# Shaping a minibinder against a Bacillus flavodoxin-like protein

The target is a Bacillus protein of the flavodoxin/nitric oxide synthase family, possibly a single domain of it. The binder is a 65-residue minibinder that meets it with two helices.

Target sequence: MNKELSVAIVYDSIFGNTKAIAERISQELRKNCEVIIGSIHNEIDPAQIIDKDLLIIGSPTHGHRPTHEMAIFLNKLRKSEFPLIHIAIFDTRYFMPIWLSGSAAKRMTKRLNKLGFHSICKPESFFVSKWEGPLGPTELDHAEKWAIKIRELLQQI

Starting design: QDEEEAEERFRAFVQIARDDIQYILKFAEKKWDKFSEEERAEAQEFLAQMEEEIRETVERYRKKQ

A model of the two together, with the target as the first chain:
Amino acid sequence: MNKELSVAIVYDSIFGNTKAIAERISQELRKNCEVIIGSIHNEIDPAQIIDKDLLIIGSPTHGHRPTHEMAIFLNKLRKSEFPLIHIAIFDTRYFMPIWLSGSAAKRMTKRLNKLGFHSICKPESFFVSKWEGPLGPTELDHAEKWAIKIRELLQQI
Amino acid sequence: QDEEEAEERFRAFVQIARDDIQYILKFAEKKWDKFSEEERAEAQEFLAQMEEEIRETVERYRKKQ
Repeated sequence: MNKELSVAIVYDSIFGNTKAIAERISQELRKNCEVIIGSIHNEIDPAQIIDKDLLIIGSPTHGHRPTHEMAIFLNKLRKSEFPLIHIAIFDTRYFMPIWLSGSAAKRMTKRLNKLGFHSICKPESFFVSKWEGPLGPTELDHAEKWAIKIRELLQQI
Repeated sequence: QDEEEAEERFRAFVQIARDDIQYILKFAEKKWDKFSEEERAEAQEFLAQMEEEIRETVERYRKKQ
């Protein structure tokens, strides 16, 4: 039997929108990957990620940053403990130009790249129409398409 | 239980709205003279939209009292 690719999806979510994106990505990837998914709030820790092929990380963007709790989680990651893992990063953010909103995904990507982690693709944004949501009408389909892209990239490694 | 969750959700909303608006206002204040007319209009439009969203949200929670 061919070795199945393994993915961890970790997220923080305040109003459920980032969770919904993470769950849709998980749903698509589970078609042919082993997937664990959890909130950083007592659902998943770095020890559960250590042997995965890919770590997907998601956070809402507020004040140009990921959530405080996500920043704490990222501080626990050490490249030496994850020598083979790749990362893919997304955020949810208010539907406005990036120069106004910033991007948690861009900031997390820069930080993890400086720590030696390898991004499989550029960070991705998913939009909400208001702070509490809902997600834009095509964003769940967008998440599905992004998950397919990630799987294709991961298979080429 | 439900009332406690609604209060936590409202407090999170207020903190997030404050952080986003404060960052936009500070960034715009520093860079206003460098913005194009379109960028200035766009920033003002989004701030007005955000202000209206705050009003609507506060009213929603007030009516549940």

The target's site consists mostly of loops and includes Ile14 and Phe15, Thr61 to His64, most of Tyr94 to Gly102, and Lys130 to Glu132. All structures and binding effects here are predicted, not measured.

Each trial makes one or more swaps in the template, the best binder so far, which begins as the starting design.

## Trial 1

How does Arg9→Lys + Glu53→Met fare?

The pair is strongly disfavored by the calculation. Lys9 still touches target Phe15 but lacks arginine's salt bridge to target Glu132. Met53 lies against target Tyr94, Lys130 and Trp131 without glutamate's hydrogen bonds to Tyr94 and the Trp131 backbone. Binder Asp20 also loses target His62. These missing polar links probably matter, though neither swap is isolated.

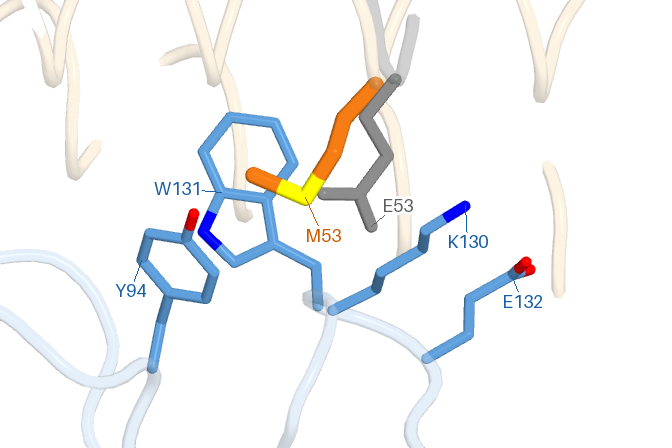
Glu53→Met beside target Tyr94, Lys130, Trp131 and Glu132, with the old side chain gray, the new one orange and target residues blue. Only one of the repeated predictions is pictured each time, with dashes for its possible hydrogen bonds; the text follows the consensus of the predictions, so the two can differ.

## Trial 2

What comes of Ala17→Phe + Arg60→Asn?

The calculation strongly disfavors it. Phe17 meets target Trp131, as alanine does, while Asn60 gives up the salt bridge to target Glu132. Binder Arg9 loses its own bridge, Asp20 its hydrogen bond to target His62, and Ile21 its contact with Trp131. Crowding, lost charge pairing or both could be responsible.

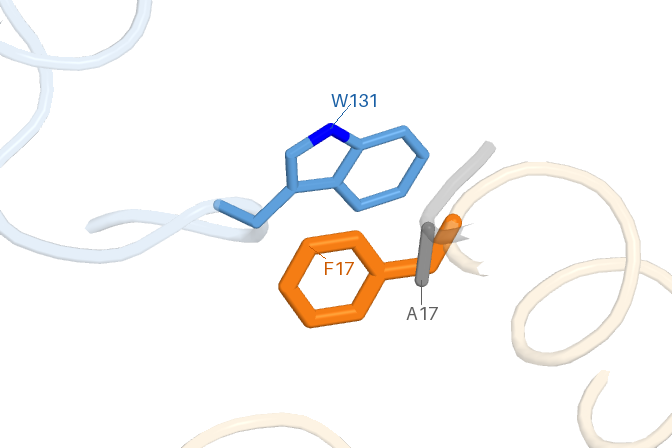
Ala17→Phe beside target Trp131.

## Trial 3

What is the effect of Phe13→Met + Ala17→Leu?

It is disfavored by a wide margin. Met13 retains target Phe15, Trp131 and Glu132 as neighbors, and Leu17 retains Trp131. The losses lie nearby: binder Ile16 leaves target Ile14, and binder Asp20 loses its hydrogen bond to target His62 and its packing against Trp131. The new shapes may unsettle the first helix.

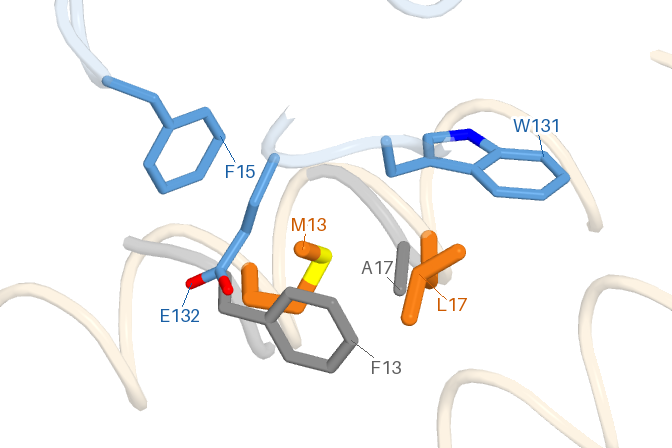
Phe13→Met + Ala17→Leu with target Phe15, Trp131 and Glu132.

## Trial 4

How does Ala12→Ile compare with the template?

The two come out about even, so the template stays. Either side chain only grazes target Ile14 and Phe15, suggesting that the added bulk finds little to grip. Elsewhere, binder Ala43 gains target Leu100, while binder Ile16 loses target Trp131 and binder Gln49 its hydrogen bond to target Tyr94.

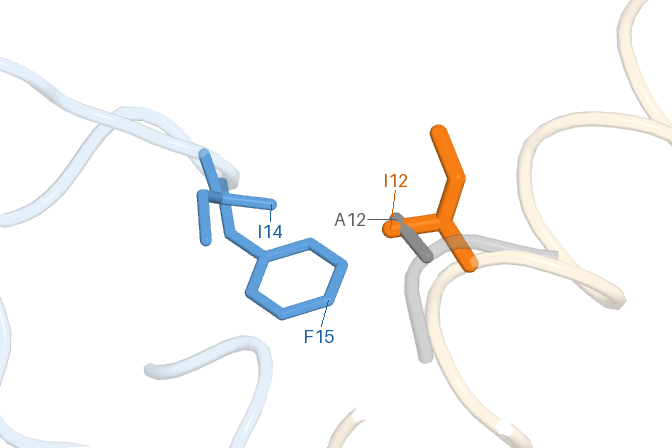
Ala12→Ile near target Ile14 and Phe15.

## Trial 5

What does Phe13→Leu do?

This swap is disfavored by the calculation. Leucine reaches the same target residues, Phe15, Trp131 and Glu132, but binder Asp20 no longer rests against Trp131. A broad, flat ring plausibly fills this aromatic corner better than a smaller, branched side chain.

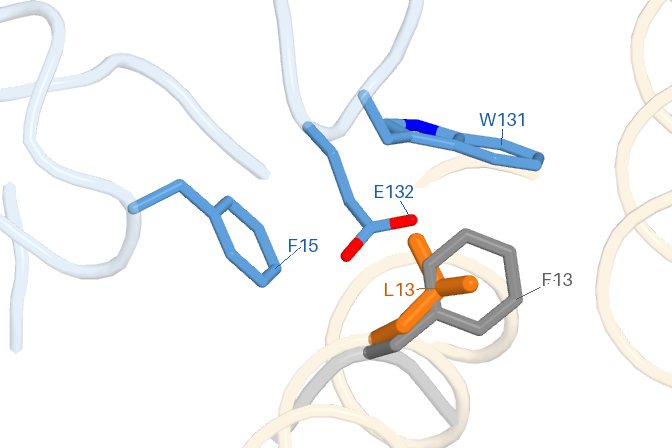
Phe13→Leu among target Phe15, Trp131 and Glu132.

## Trial 6

How is Gln49→Trp received?

The calculation disfavors it heavily. A hydrogen bond to target Tyr94 gives way to ring contacts with target Tyr94, Met96, Lys130 and Trp131. Binder Asp20 trades its bond to target His62 for one to Tyr94, and binder Ile21 and Ile24 lose Trp131 and Met96 respectively. The bulky indole seems to gain its contacts at the first helix's expense.

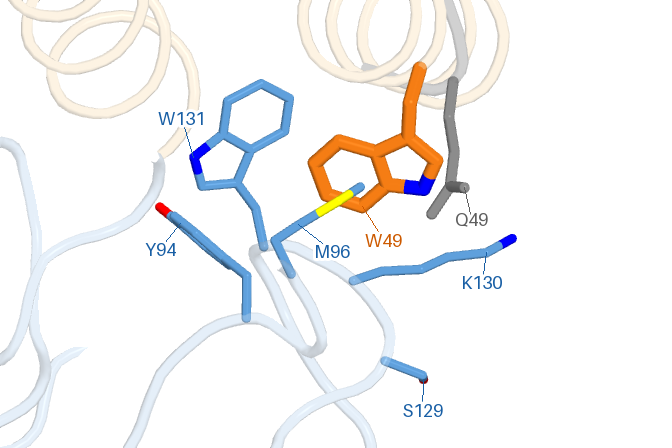
Gln49→Trp with target Tyr94, Met96, Ser129, Lys130 and Trp131.

## Trial 7

What follows from Glu53→Val?

Valine is disfavored. It stays against target Lys130 and Trp131, but its side chain cannot hydrogen-bond to target Tyr94 or the Trp131 backbone. Binder Asp20's bond to target His62 also disappears. As with methionine in trial 1, nonpolar contact appears a poor substitute for glutamate's hydrogen bonds.

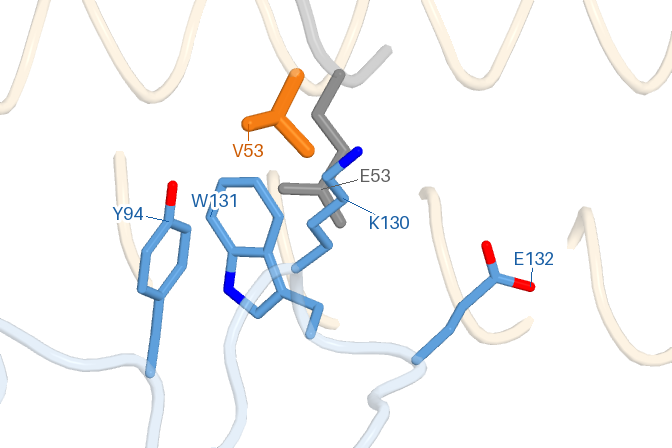
Glu53→Val beside target Tyr94, Lys130, Trp131 and Glu132.

## Trial 8

Where does Ile16→Val leave the design?

It is favored by the calculation and becomes the template. Valine, one carbon smaller, lets go of target Ile14 but keeps target Phe15, His62 and Trp131. Binder Ala12 now settles against Phe15, and binder Asp19 against His62. Trimming this side chain may let the neighboring helical turns sit closer to the target's loops.

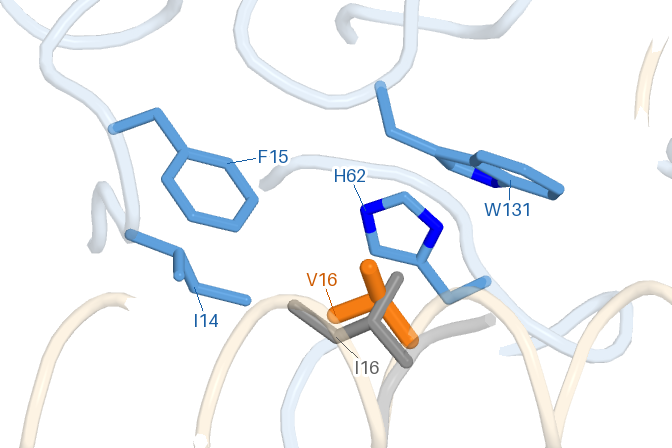
Ile16→Val among target Ile14, Phe15, His62 and Trp131.

## Trial 9

How does Gln49→Arg fare on the Val16 template?

It is neither favored nor disfavored, and is not kept. Arginine drops the hydrogen bond to target Tyr94 and finds no lasting partner, while binder Glu42 gains a hydrogen bond to target Trp99. Either glutamine's bond contributes little or the new one offsets it.

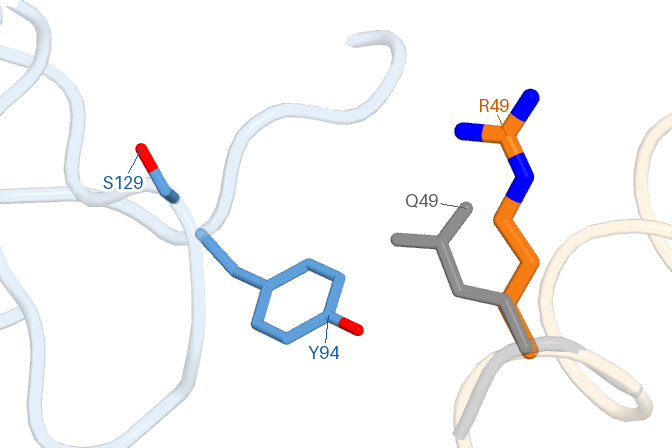
Gln49→Arg near target Tyr94 and Ser129.

## Trial 10

What results from Glu39→Gln + Glu56→Lys?

The calculation sees little difference, and the template stands. Gln39 lies against target Trp99 just as glutamate does, so that contact apparently needs no charge. Lys56 forfeits the salt bridge to target Lys130, which suggests that this ion pair is dispensable.

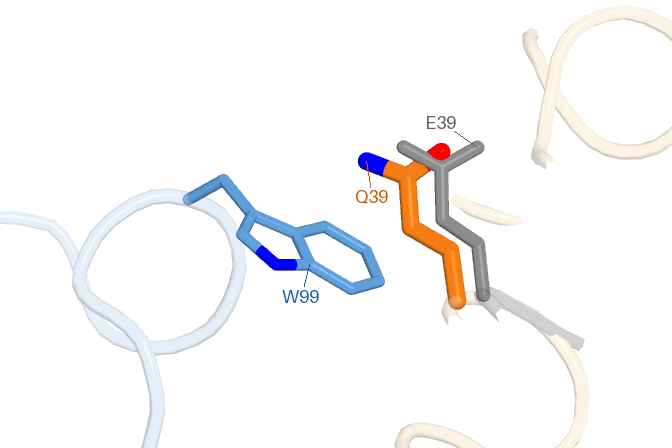
Glu39→Gln beside target Trp99.

## Trial 11

What happens with Phe27→Val + Phe46→Ile?

The calculation favors the pair, and both swaps join Val16 in the template. Position 27 only brushes target Trp99, before and after. Ile46 keeps target Met96 but gives up the ring's contacts with target Pro97 and Leu100. Binder Tyr23 now reaches target Leu100 and Ser101, and binder Ala43 reaches Leu100, although binder Phe13 loses target Phe15. Smaller hydrophobic side chains may let the target's helix nestle closer, but neither swap can be credited alone.

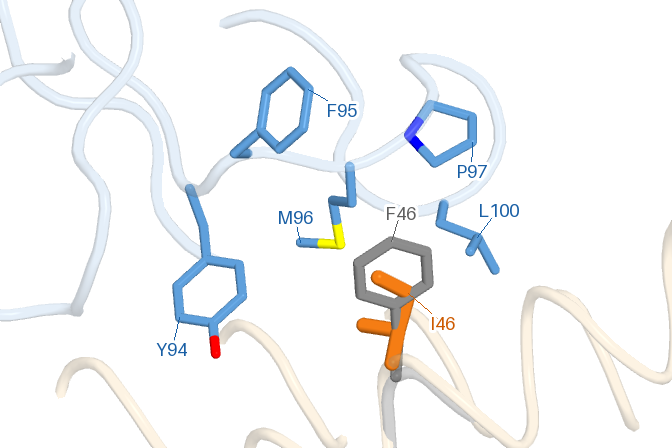
Phe46→Ile with target Tyr94, Phe95, Met96, Pro97 and Leu100.

## Trial 12

How does Ala43→Gly + Gln49→Arg compare with this template?

It comes out about level and is not adopted. Lacking alanine's methyl group, Gly43 hardly reaches target Leu100. Arg49 replaces a faint contact with target Tyr94 by a hydrogen bond to the backbone of target Phe95. Binder Asp20 gains target Met96 and binder Tyr61 bonds to target Glu132, while binder Ile21 loses target Trp131.

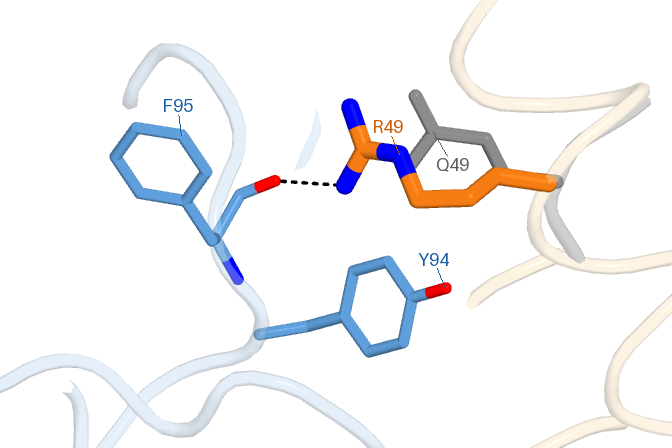
Gln49→Arg beside target Tyr94 and Phe95.

## Trial 13

What does Glu39→Gln do alone?

The prediction is essentially unchanged, so Glu39 stays. The two side chains are similar in shape, and both lean on target Trp99, supporting the idea that charge matters little here.

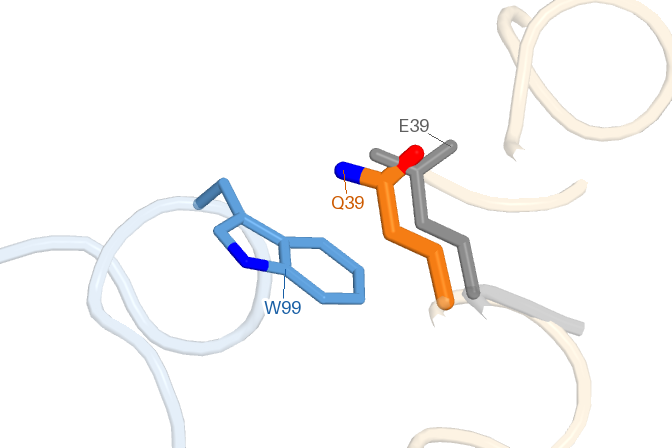
Glu39→Gln next to target Trp99.

## Trial 14

What does Gln49→Arg alone do on the current template?

The calculation has no real preference, and Gln49 remains. Where glutamine skims target Tyr94, arginine again bonds to the backbone of target Phe95, and binder Asp20 and Tyr61 repeat their gains from trial 12. The contacts do not explain why these additions bring no advantage.

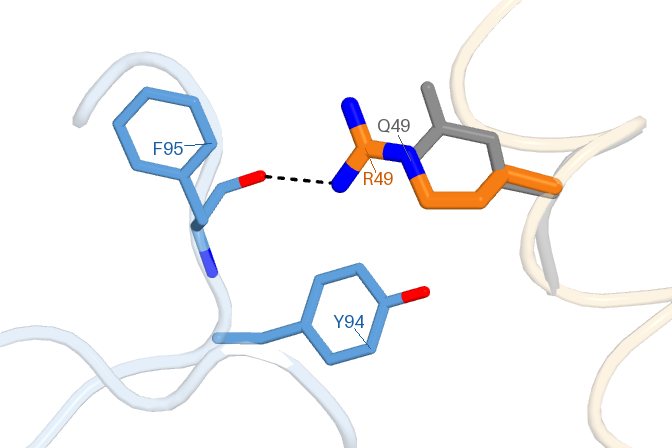
Gln49→Arg with target Tyr94 and Phe95.

## Trial 15

How does Phe13→Ile + Val16→Pro turn out?

This pair is disfavored by the calculation. Ile13 keeps target Trp131 and exchanges target Glu132 for Phe15. Pro16 keeps target His62 and gains target Ile14, but loses Phe15 and Trp131. Despite some gains elsewhere, binder Arg9 and Ala12 also leave Phe15, and Arg9's salt bridge breaks. Proline lacks a backbone hydrogen-bond donor and may distort the helix, while trial 5 suggests that removing the ring at 13 also costs something.

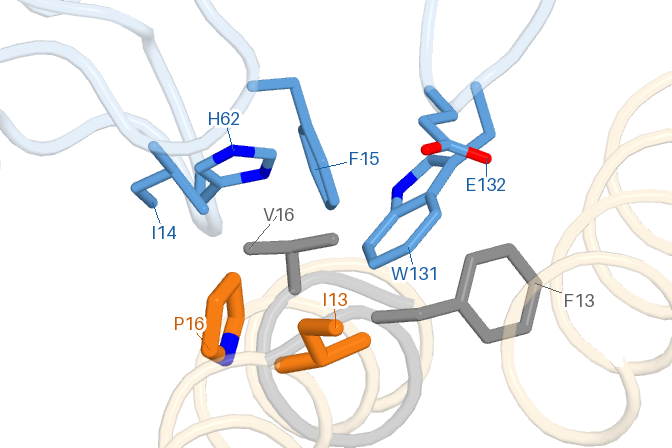
Phe13→Ile + Val16→Pro among target Ile14, Phe15, His62, Trp131 and Glu132.

## Trial 16

What is the effect of Asp19→Glu?

It is roughly neutral, leaving the template as it is. Both acidic side chains rest against target His62, so this position seems to have room for an extra methylene without profiting from it.

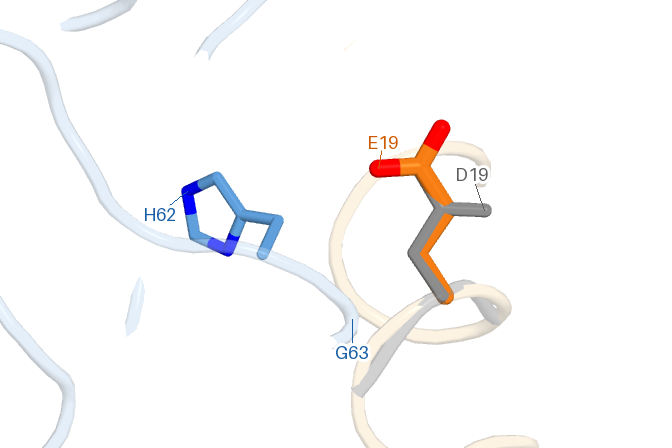
Asp19→Glu near target His62 and Gly63.

## Trial 17

What comes of combining Glu39→Gln + Gln49→Arg?

The result is close to a tie, and neither is carried forward. Gln39 preserves the contact with target Trp99, while Arg49 only skims target Tyr94, Phe95 and Ser129. Binder Asp20 and Ile46 gain target Met96 and Pro97 respectively, with no evident benefit.

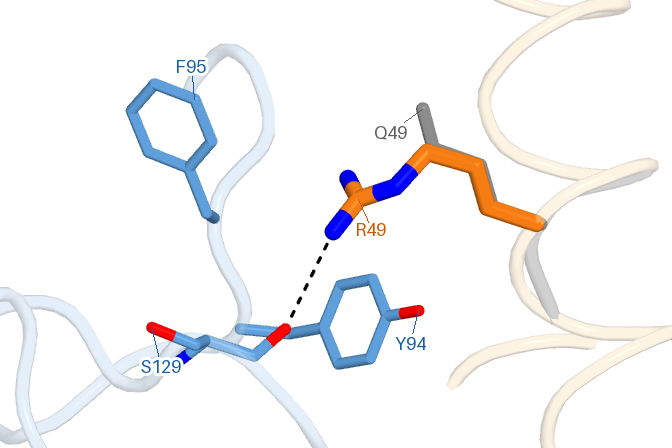
Gln49→Arg near target Tyr94, Phe95 and Ser129.

## Trial 18

How does Lys30→Glu + Gln49→Arg fare?

The calculation rates it much like the template, which is retained. Position 30 has no stable target partner with either charge, which probably explains its tolerance. Arg49 bonds to the backbone of target Phe95, binder Asp20 gains target Met96, and binder Ile21 loses target Trp131.

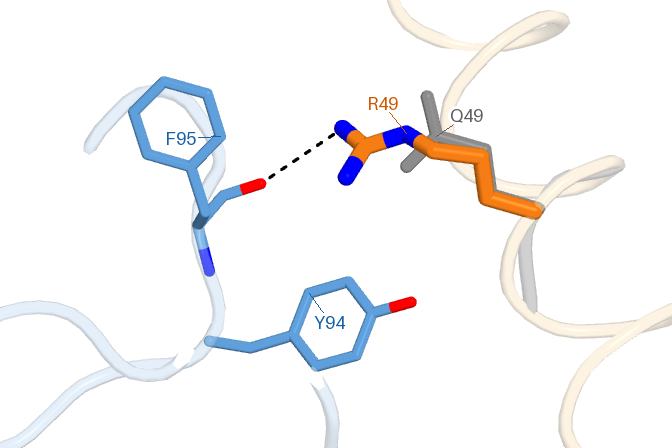
Gln49→Arg alongside target Tyr94 and Phe95.

## What the target wants from a binder

The best design comes from trial 11 and carries Ile16→Val + Phe27→Val + Phe46→Ile. It is strongly favored over the start, and its interface is predicted with confidence.

Final design: QDEEEAEERFRAFVQVARDDIQYILKVAEKKWDKFSEEERAEAQEILAQMEEEIRETVERYRKKQ

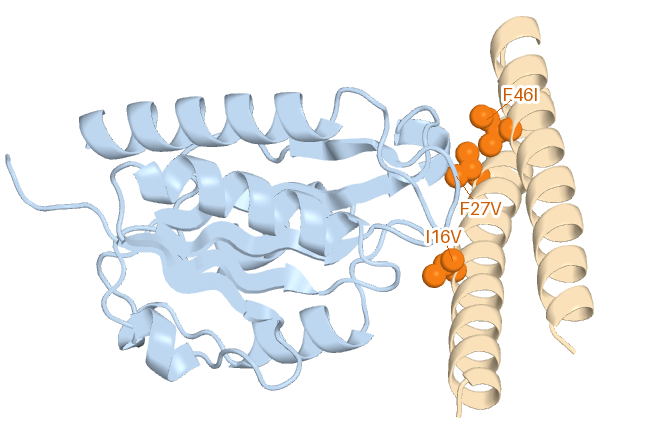
The final complex, with the target pale blue, the binder pale orange and side chains that differ from the start as orange spheres.

The predictions favor a binder that surrounds target Trp131, here with Phe13, Val16, Ala17, Ile21, Met50 and Ile54. They prefer phenylalanine to leucine at 13 and valine to isoleucine at 16. Alanine is the safer choice at 17, although larger residues appear only in paired swaps. Toward target Met96, Trp99 and Leu100, they favor the compact pair Val27 and Ile46, with binder Tyr23, Ile24, Phe35 and Ala43 covering that patch.

The favored designs also keep a polar network. Binder Glu53 hydrogen-bonds to target Tyr94 and the Trp131 backbone, and binder Arg9 and Arg60 pair with target Glu132, though neither arginine is tested alone. Binder Asp20 bonds to target His62, Trp131 and the Gly63 backbone. It is never swapped, but every strongly disfavored variant loses its His62 bond.

Binder positions 12, 19, 30, 39, 43 and 56 tolerate the swaps tried, as 49 tolerates arginine, without predicted gain. The predictions argue against nonpolar residues at 53, tryptophan at 49, loss of the ring at 13 and, less certainly, proline at 16. Overall, they favor modest hydrophobic side chains that fit closely and leave the polar network intact.